Engineer: The target is a bacterial PH domain-containing protein: MAKLDLREGEELIEQAAVSHVKKVLIMPQANPGNLFVTNQRVVFRPTQGRPSSQFEYELSDLRSFSVGMASTITLHTKSGEEHKITGMFNKKLISALEKAGLAQE

The starting binder is a nanobody, numbered sequentially along its chain rather than by an antibody scheme: QLQLVESGGGLVQAGGSMRLSCAASRNIEFSLVGWHRQAPGKQRELVAKILAGMINYADSVKGRFTISRDNTKNTVYLQMNSLKVEDTAVYYCAAADNDEEAEYWGQGTQVTVSS

Predicted starting complex, target first:
């Protein structure tokens, strides 16, 4: 499984195989990869497909998350960006985001 | 606005097959569409989903159920083979678009698998 090199004092809370859904024009693109939730940041690293689907946010830059149908989570940043993540492991990921201190909308 | 109507449910013997349909009132080619089910006394669970070329299944139905889409009919299907009594549930079609923040749900169709 893919790894995230943890920083000093950083602990992995949860890692999940998911897809980061990006919209290119009107077309949704599912970018398979791994989402890492730590006590410091949330990181998505693609395993297939587009490097541009990668993201990394310090927890202090995240505002909240919301939960949708079909095991979908949307991360909301303080700058107003949204990142849609869809997978099959919604409960563990929700618990990890809450442990990391993100509010659920 | 998007209307979703499920059909195709009913009574079937264990080991049998059934196909559910989810007819949409408009094009859903670029929508995330999911089939969920809820058995009595249980939480609703995701069964299968489709978004563009991505298809995912719950482990409990892998190899037995197939989701597909016919964009000319604005319809998503769930083919259910090798049905088991534990597949008994109300099956719901749901869809969401990235351009709209709303989720849309059908009213559900009952599937009952008898031994």
């Amino acid at each position: 499984m893919a790894k995230l090199d943890l920083r000093e004092g950083e602990e992995l809370i949860e890692q999940a195989a998911v897809s980061h859904v990006k919209k290119v024009l009107i077309m949704p693109q599912a970018n398979p990869g791994n989402l890492f939730v730590t006590n410091q940041r949330v990181v998505f690293r693609p395993t297939q497909g587009r490097p541009s689907s990668q993201f990394e946010y310090e927890l202090s830059d995240l505002r909240s998350f919301s939960v949708g149908m079909a095991s979908t989570i949307t991360l909301h940043t303080k700058s107003g960006e949204e990142h849609k993540i869809t997978g099959m492991f919604n409960k563990k990921l929700i618990s990890a985001l809450e442990k990391a201190g993100l509010a659920q909308e | 606005q998007l209307q979703l109507v499920e059909s195709g449910g009913g009574l079937v013997q264990a080991g049998g097959s059934m196909r559910l349909s989810c007819a949409a009132s408009r094009n859903i080619e670029f929508s995330l569409v999911g089939w969920h089910r809820q058995a009595p006394g249980k939480q609703r669970e995701l069964v299968a989903k489709i978004l563009a070329g991505m298809i995912n299944y719950a482990d409990s139905v892998k190899g037995r159920f197939t989701i597909s889409r016919d964009n000319t009919k604005n319809t998503v299907y769930l083919q259910m083979n090798s049905l088991k009594v534990e597949d008994t549930a109300v099956y719901y079609c749901a869809a969401a678009d990235n351009d709209e923040e709303a989720e849309y749900w059908g009213q559900g169709t009952q599937v009952t698998v008898s031994s």

Where do they meet?

Analyst: The structures and binding outcomes here all come from computational prediction, not measurement. The nanobody covers target strands carrying Val21, Lys23, Met27 through Ala30, Met69, Lys84 and Thr86, along with the loop residues Ala70, Gly87 and Met88. All three of its CDR loops take part, as do several framework residues.

Engineer: What does A52P, in CDR2, do?

Analyst: It is computed to be favorable, and the variant becomes the working design. The binder's Ala52 only grazes target Pro28, whereas proline rests against both Met27 and Pro28. Its ring probably offers more nonpolar surface to this hydrophobic stretch, and it may also stiffen the loop.

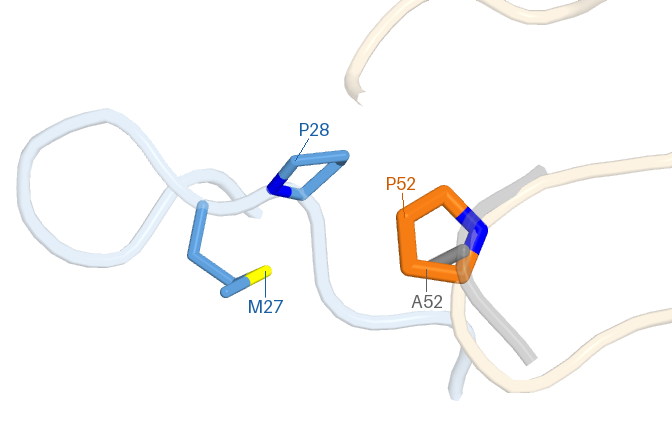
A52P is shown with the old side chain in gray, the new one in orange, and target Met27 and Pro28 in blue. Dashes in these pictures mark polar contacts in a single prediction; the text goes by what most predictions agree on, which may be fewer bonds.

Engineer: And N56S, in the same loop?

Analyst: That variant underperforms the working design in silico, so Asn56 stays. Both side chains lie against target Met88, and the contacts leave the difference unexplained.

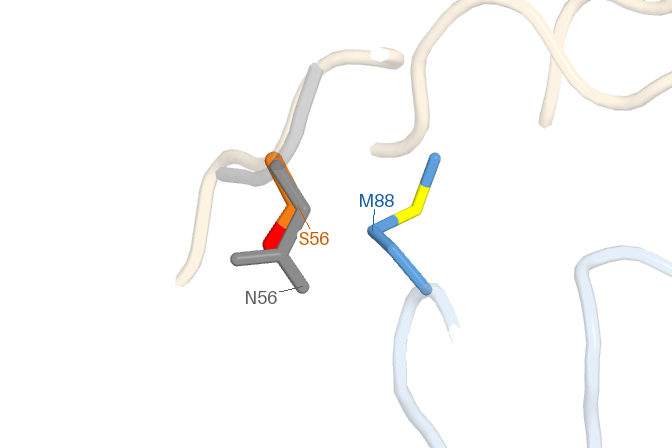
N56S is shown beside target Met88.

Engineer: How does D99T in CDR3 fare?

Analyst: Computed binding goes down. The binder's Asp99 forms a salt bridge with target Lys23, while the neutral threonine hardly reaches that lysine. Losing the charge pair is the likely cost, and aspartate is kept.

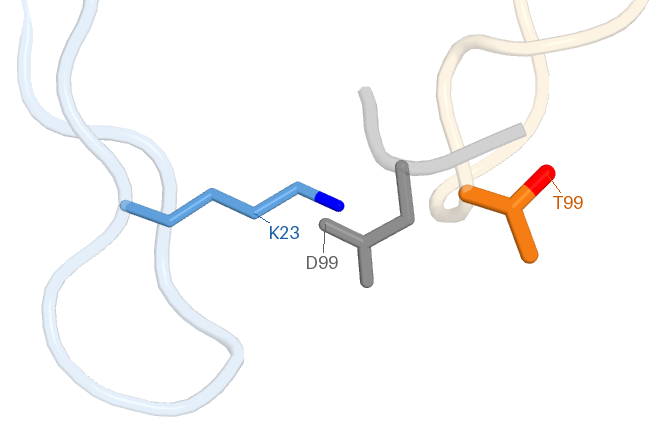
D99T is shown with target Lys23.

Engineer: What about G34Y in CDR1?

Analyst: It is expected to hurt badly and is dropped. The binder's Gly34 makes only glancing contact with target Met69, and with tyrosine there, no reliable complex is predicted. A large ring may simply have no room beside the methionine.

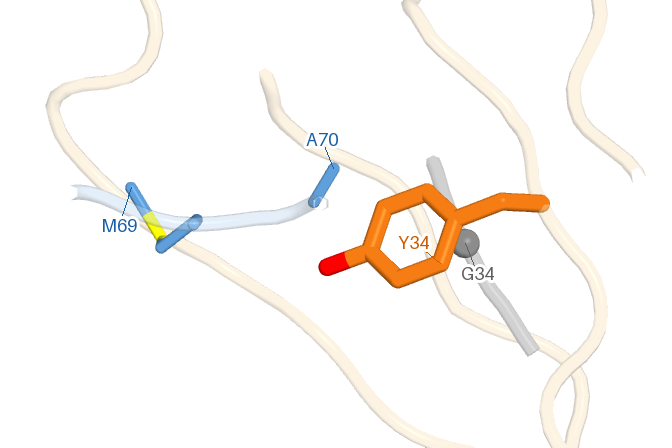
G34Y is shown near target Met69 and Ala70.

Engineer: Suppose G34R is combined with E103N in CDR3.

Analyst: The pair is computed to be strongly unfavorable, and neither is kept. In the working design, Glu103 lies against target Gly68 and Met69 and hydrogen-bonds to the Met69 backbone. The variant cannot be placed on the target with confidence. Crowding by arginine would fit the tyrosine result, but either mutation could contribute.

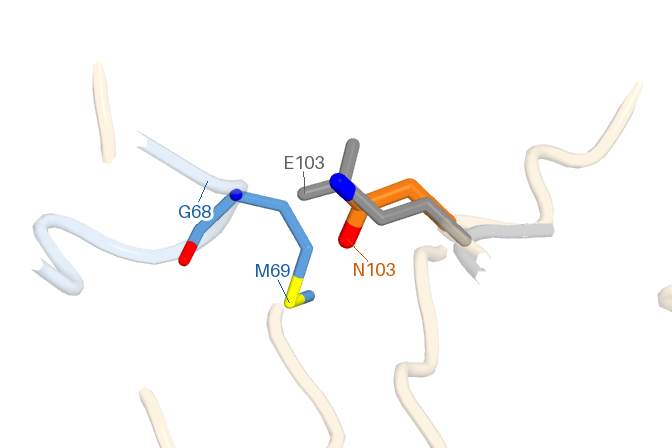
E103N is shown with target Gly68 and Met69, with the variant overlaid on the earlier design's pose.

Engineer: What happens with N98F, in CDR3?

Analyst: Computed binding is essentially unchanged, so the working design stands. The binder's Asn98 has a backbone hydrogen bond with target Lys84, while phenylalanine instead touches Val21, Pro28 and Lys84. The added nonpolar contact may just offset what is given up.

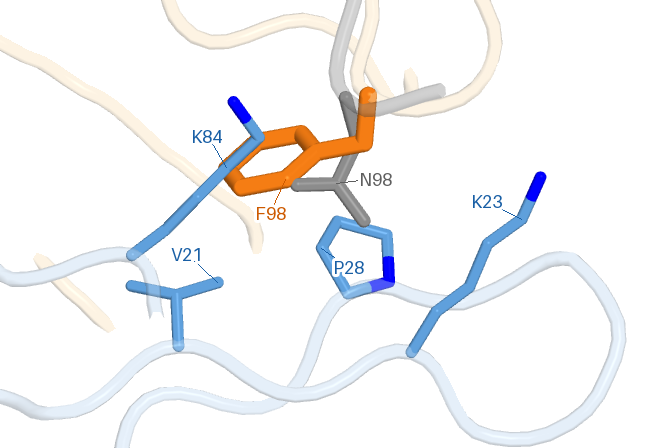
N98F is shown among target Val21, Lys23, Pro28 and Lys84.

Engineer: And N98D at that position?

Analyst: It performs about level with the working design in silico and is not adopted. Aspartate finds no lasting target contact, despite the lysines nearby. Elsewhere, binder Gln43 gains a hydrogen bond to target Lys91, with no net benefit predicted.

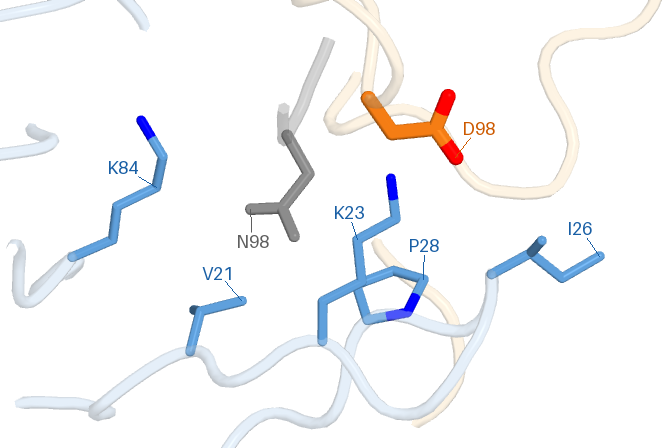
N98D is shown with target Val21, Lys23, Ile26, Pro28 and Lys84.

Engineer: How about P52L together with N98I?

Analyst: Computed binding falls sharply, and the variant is set aside. The working design has Pro52 against target Met27 and Pro28, and Asn98 bonded to target Lys84. The variant yields no trustworthy arrangement to compare with that, and this result alone cannot separate the two mutations.

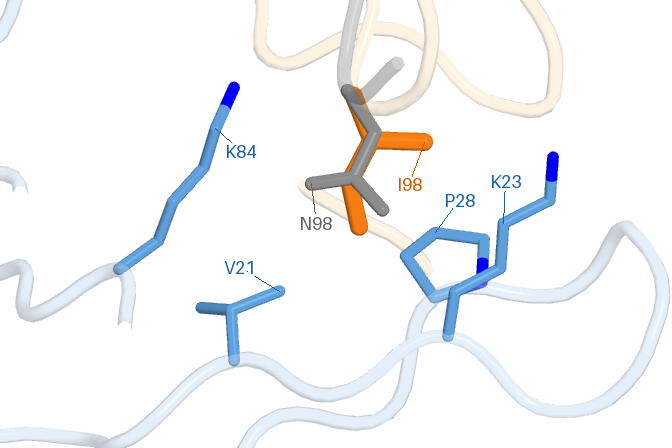
N98I is shown near target Val21, Lys23, Pro28 and Lys84, with the variant superimposed on the earlier design's pose.

Engineer: What does K49L do in CDR2?

Analyst: It underperforms by a wide margin in silico, so Lys49 remains. That binder lysine hydrogen-bonds to target Thr86 and to the backbone of Ala70 and Gly87, linking two target loops. A leucine side chain cannot make those bonds, which may be why no dependable binding mode emerges.

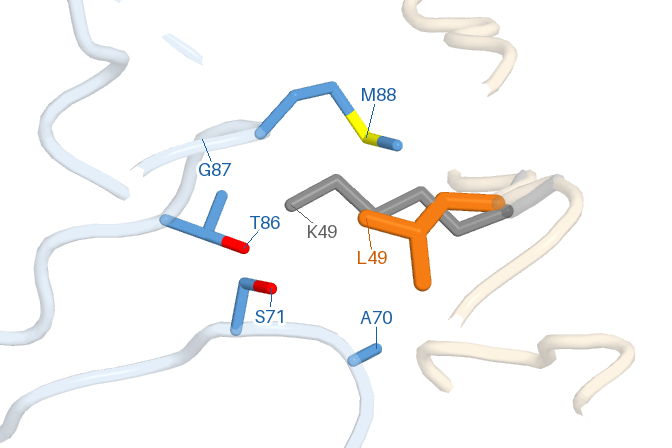
K49L is overlaid on the earlier design's pose beside target Ala70, Ser71, Thr86, Gly87 and Met88.

Engineer: And N98I by itself?

Analyst: It is expected to help and joins the working design. Isoleucine trades the backbone hydrogen bond for packing against target Val21 and Lys84. Phenylalanine reaches those residues too without a gain, so the compact, branched shape may matter more than hydrophobicity alone. This also points to P52L as the likely problem in the earlier pair, suggesting that position 52 needs more than just a nonpolar side chain.

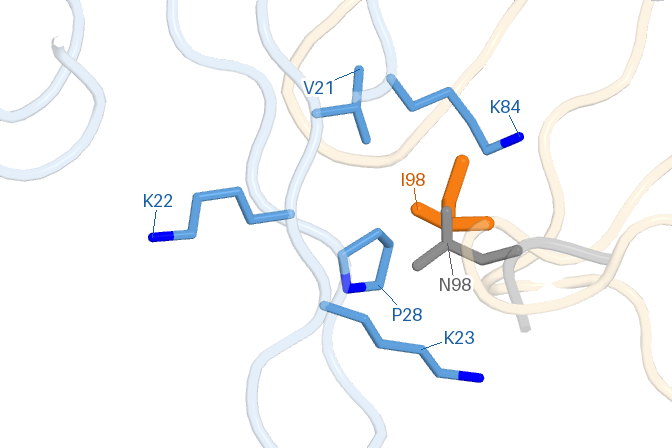
N98I is shown with target Val21, Lys22, Lys23, Pro28 and Lys84.

Engineer: What comes of L51Y in CDR2?

Analyst: It is computed to be highly unfavorable, and leucine is retained. The binder's Leu51 sits against target Val21 and Pro28, while the tyrosine variant has no convincing docked structure. That hydrophobic patch probably cannot accommodate a longer, rigid side chain with a polar tip.

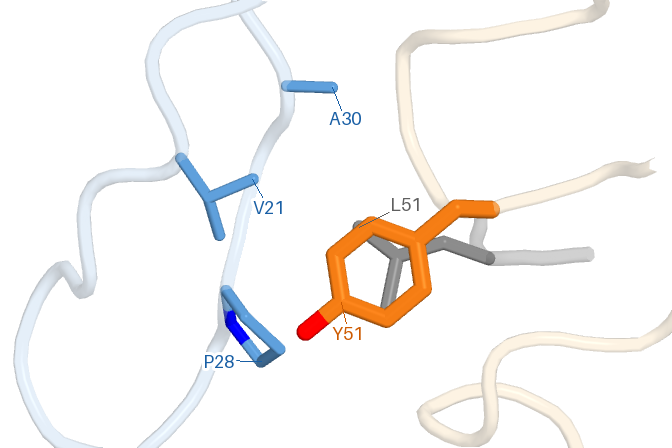
L51Y is shown beside target Val21, Pro28 and Ala30.

Engineer: How does K49L behave now that Ile98 is present?

Analyst: Computed binding goes down, so lysine stays. This time a complex is predicted, with leucine touching target Ser71, Gly87 and Met88 but lacking the lysine's hydrogen bonds. Binder Leu51 and Pro52 gain contacts with target Ala30, and binder Glu101 forms a salt bridge with Lys84. Meanwhile, binder Phe30 loses target Ile26, and Leu32 loses Met69 and Ala70. The new contacts apparently do not make up for the losses.

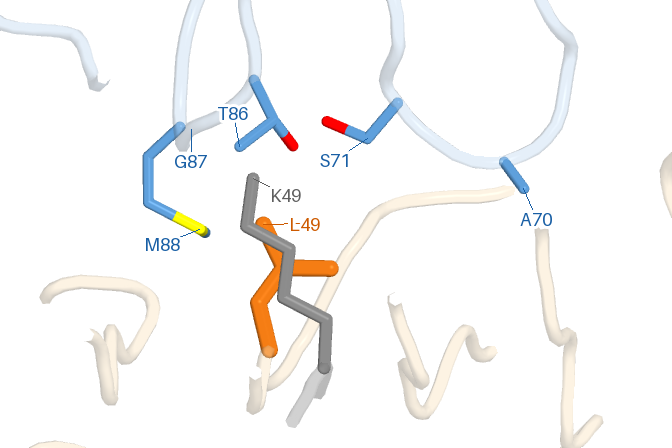
K49L is shown among target Ala70, Ser71, Thr86, Gly87 and Met88.

Engineer: Back in CDR1, what about G34D?

Analyst: It is expected to hurt and is not carried forward. Aspartate presses on target Met69 more than glycine does, and binder Lys49 gains packing on Gly87. However, the framework's His36 loses both its contact with target Met69 and its hydrogen bond to the Ala70 backbone, and binder Phe30 parts from Ile26. Taken with the other variants at position 34, this suggests that an added side chain disturbs the fit around Met69.

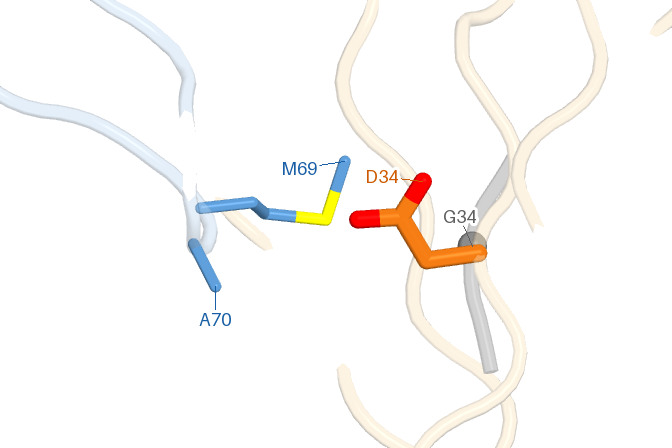
G34D is shown next to target Met69 and Ala70.

Engineer: What about G53D in CDR2 with E101K in CDR3?

Analyst: This variant outperforms the working design in silico and replaces it. The binder's Gly53 has no stable target contact, whereas aspartate lies against Gln29 and Ala30 and hydrogen-bonds to the Ala30 backbone. Binder Glu101 sits near the similarly charged target Glu82, and lysine removes that mismatch while only brushing it. The new bond, relief of repulsion, or both could be responsible, since neither mutation appears alone.

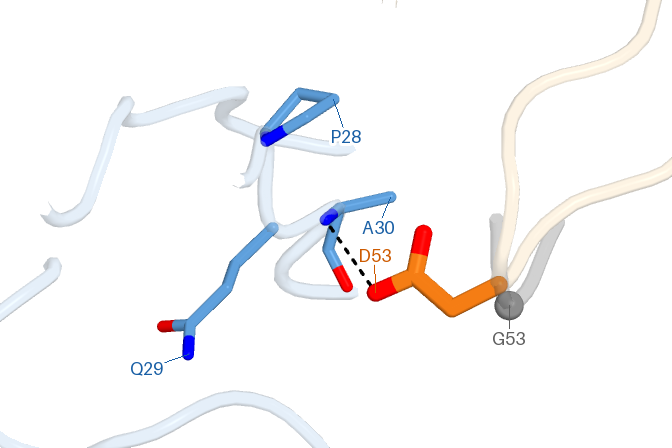
G53D is shown with target Pro28, Gln29 and Ala30.

Engineer: And A102R with E103D, both in CDR3?

Analyst: Computed binding holds about steady, and neither is taken up. Binder position 102 makes no consistent target contact as alanine or arginine. The shorter Asp103 loses target Gly68 but keeps the packing and backbone hydrogen bond with Met69, which may be enough. Binder Gln43 also picks up a hydrogen bond to target Lys91.

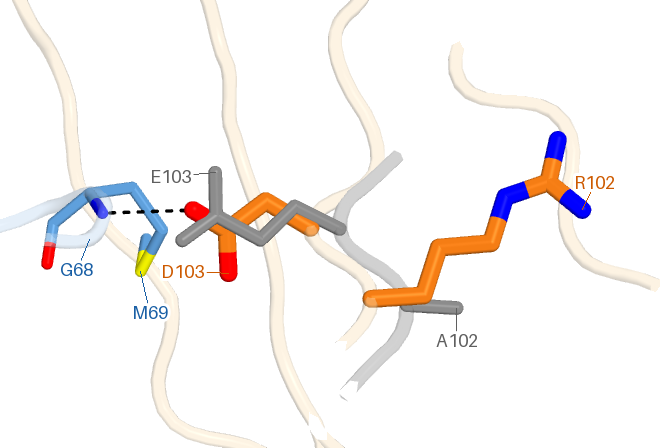
E103D and A102R are shown with target Gly68 and Met69.

Engineer: How does L32W in CDR1 do alongside E103S?

Analyst: Together they are computed to be very unfavorable, and both are discarded. The binder's Leu32 rests on target Met69 and Ala70, while tryptophan spreads over Val21, Met69, Thr72 and Thr86. Ser103 still touches Met69 but loses the backbone bond and Gly68. Although binder Ile98 gains target Lys23 and Pro28, the framework's His36 and Trp105 both lose Met69, and His36 loses its bond to Ala70. Disrupted packing around Met69 probably outweighs the additions, though neither mutation can be singled out.

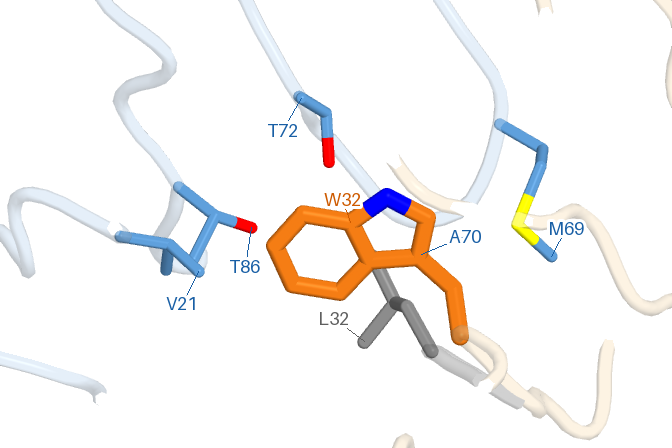
L32W is shown among target Val21, Met69, Ala70, Thr72 and Thr86.

Engineer: Which design comes out best overall?

Analyst: The one carrying A52P, G53D, N98I and E101K. It far outperforms the starting nanobody in silico, and its interface is predicted with confidence. Its sequence is: QLQLVESGGGLVQAGGSMRLSCAASRNIEFSLVGWHRQAPGKQRELVAKILPDMINYADSVKGRFTISRDNTKNTVYLQMNSLKVEDTAVYYCAAADIDEKAEYWGQGTQVTVSS

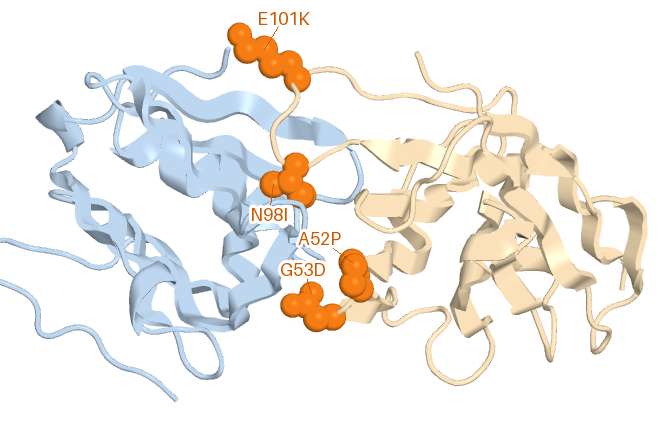
The whole final complex is shown with the target in pale blue, the binder in pale orange, and side chains that differ from the start as orange spheres.

Engineer: So what does this target want from a binder?

Analyst: The predictions favor a close fit around target Met69, supplied by binder Leu32, His36, Ala94, Ala96 and Trp105. Glycine at 34 appears to leave the necessary room, and an acidic residue at 103 bonds to the methionine's backbone.

Along target Val21, Met27 and Pro28, they favor nonpolar side chains of particular shapes: Leu51, Pro52 and Ile98, with Phe30 also covering that surface. The preferred polar partners are Lys49 for target Thr86 and the Ala70 and Gly87 backbone, Asp99 for target Lys23, and asparagine over serine at 56 beside Met88. Asp53 and Lys101 are favored as a pair, one bonding to target Ala30 and the other removing a negative charge near Glu82.

The predictions argue against adding bulk or charge at 34, putting tyrosine at 51, or giving up the hydrogen bonds at 49 or the salt bridge at 99. Leucine at 52 and tryptophan at 32 are also suspect, though each appears only in a pair. Extra contacts are not expected to help when they come at the expense of those around target Met69 and Ala70.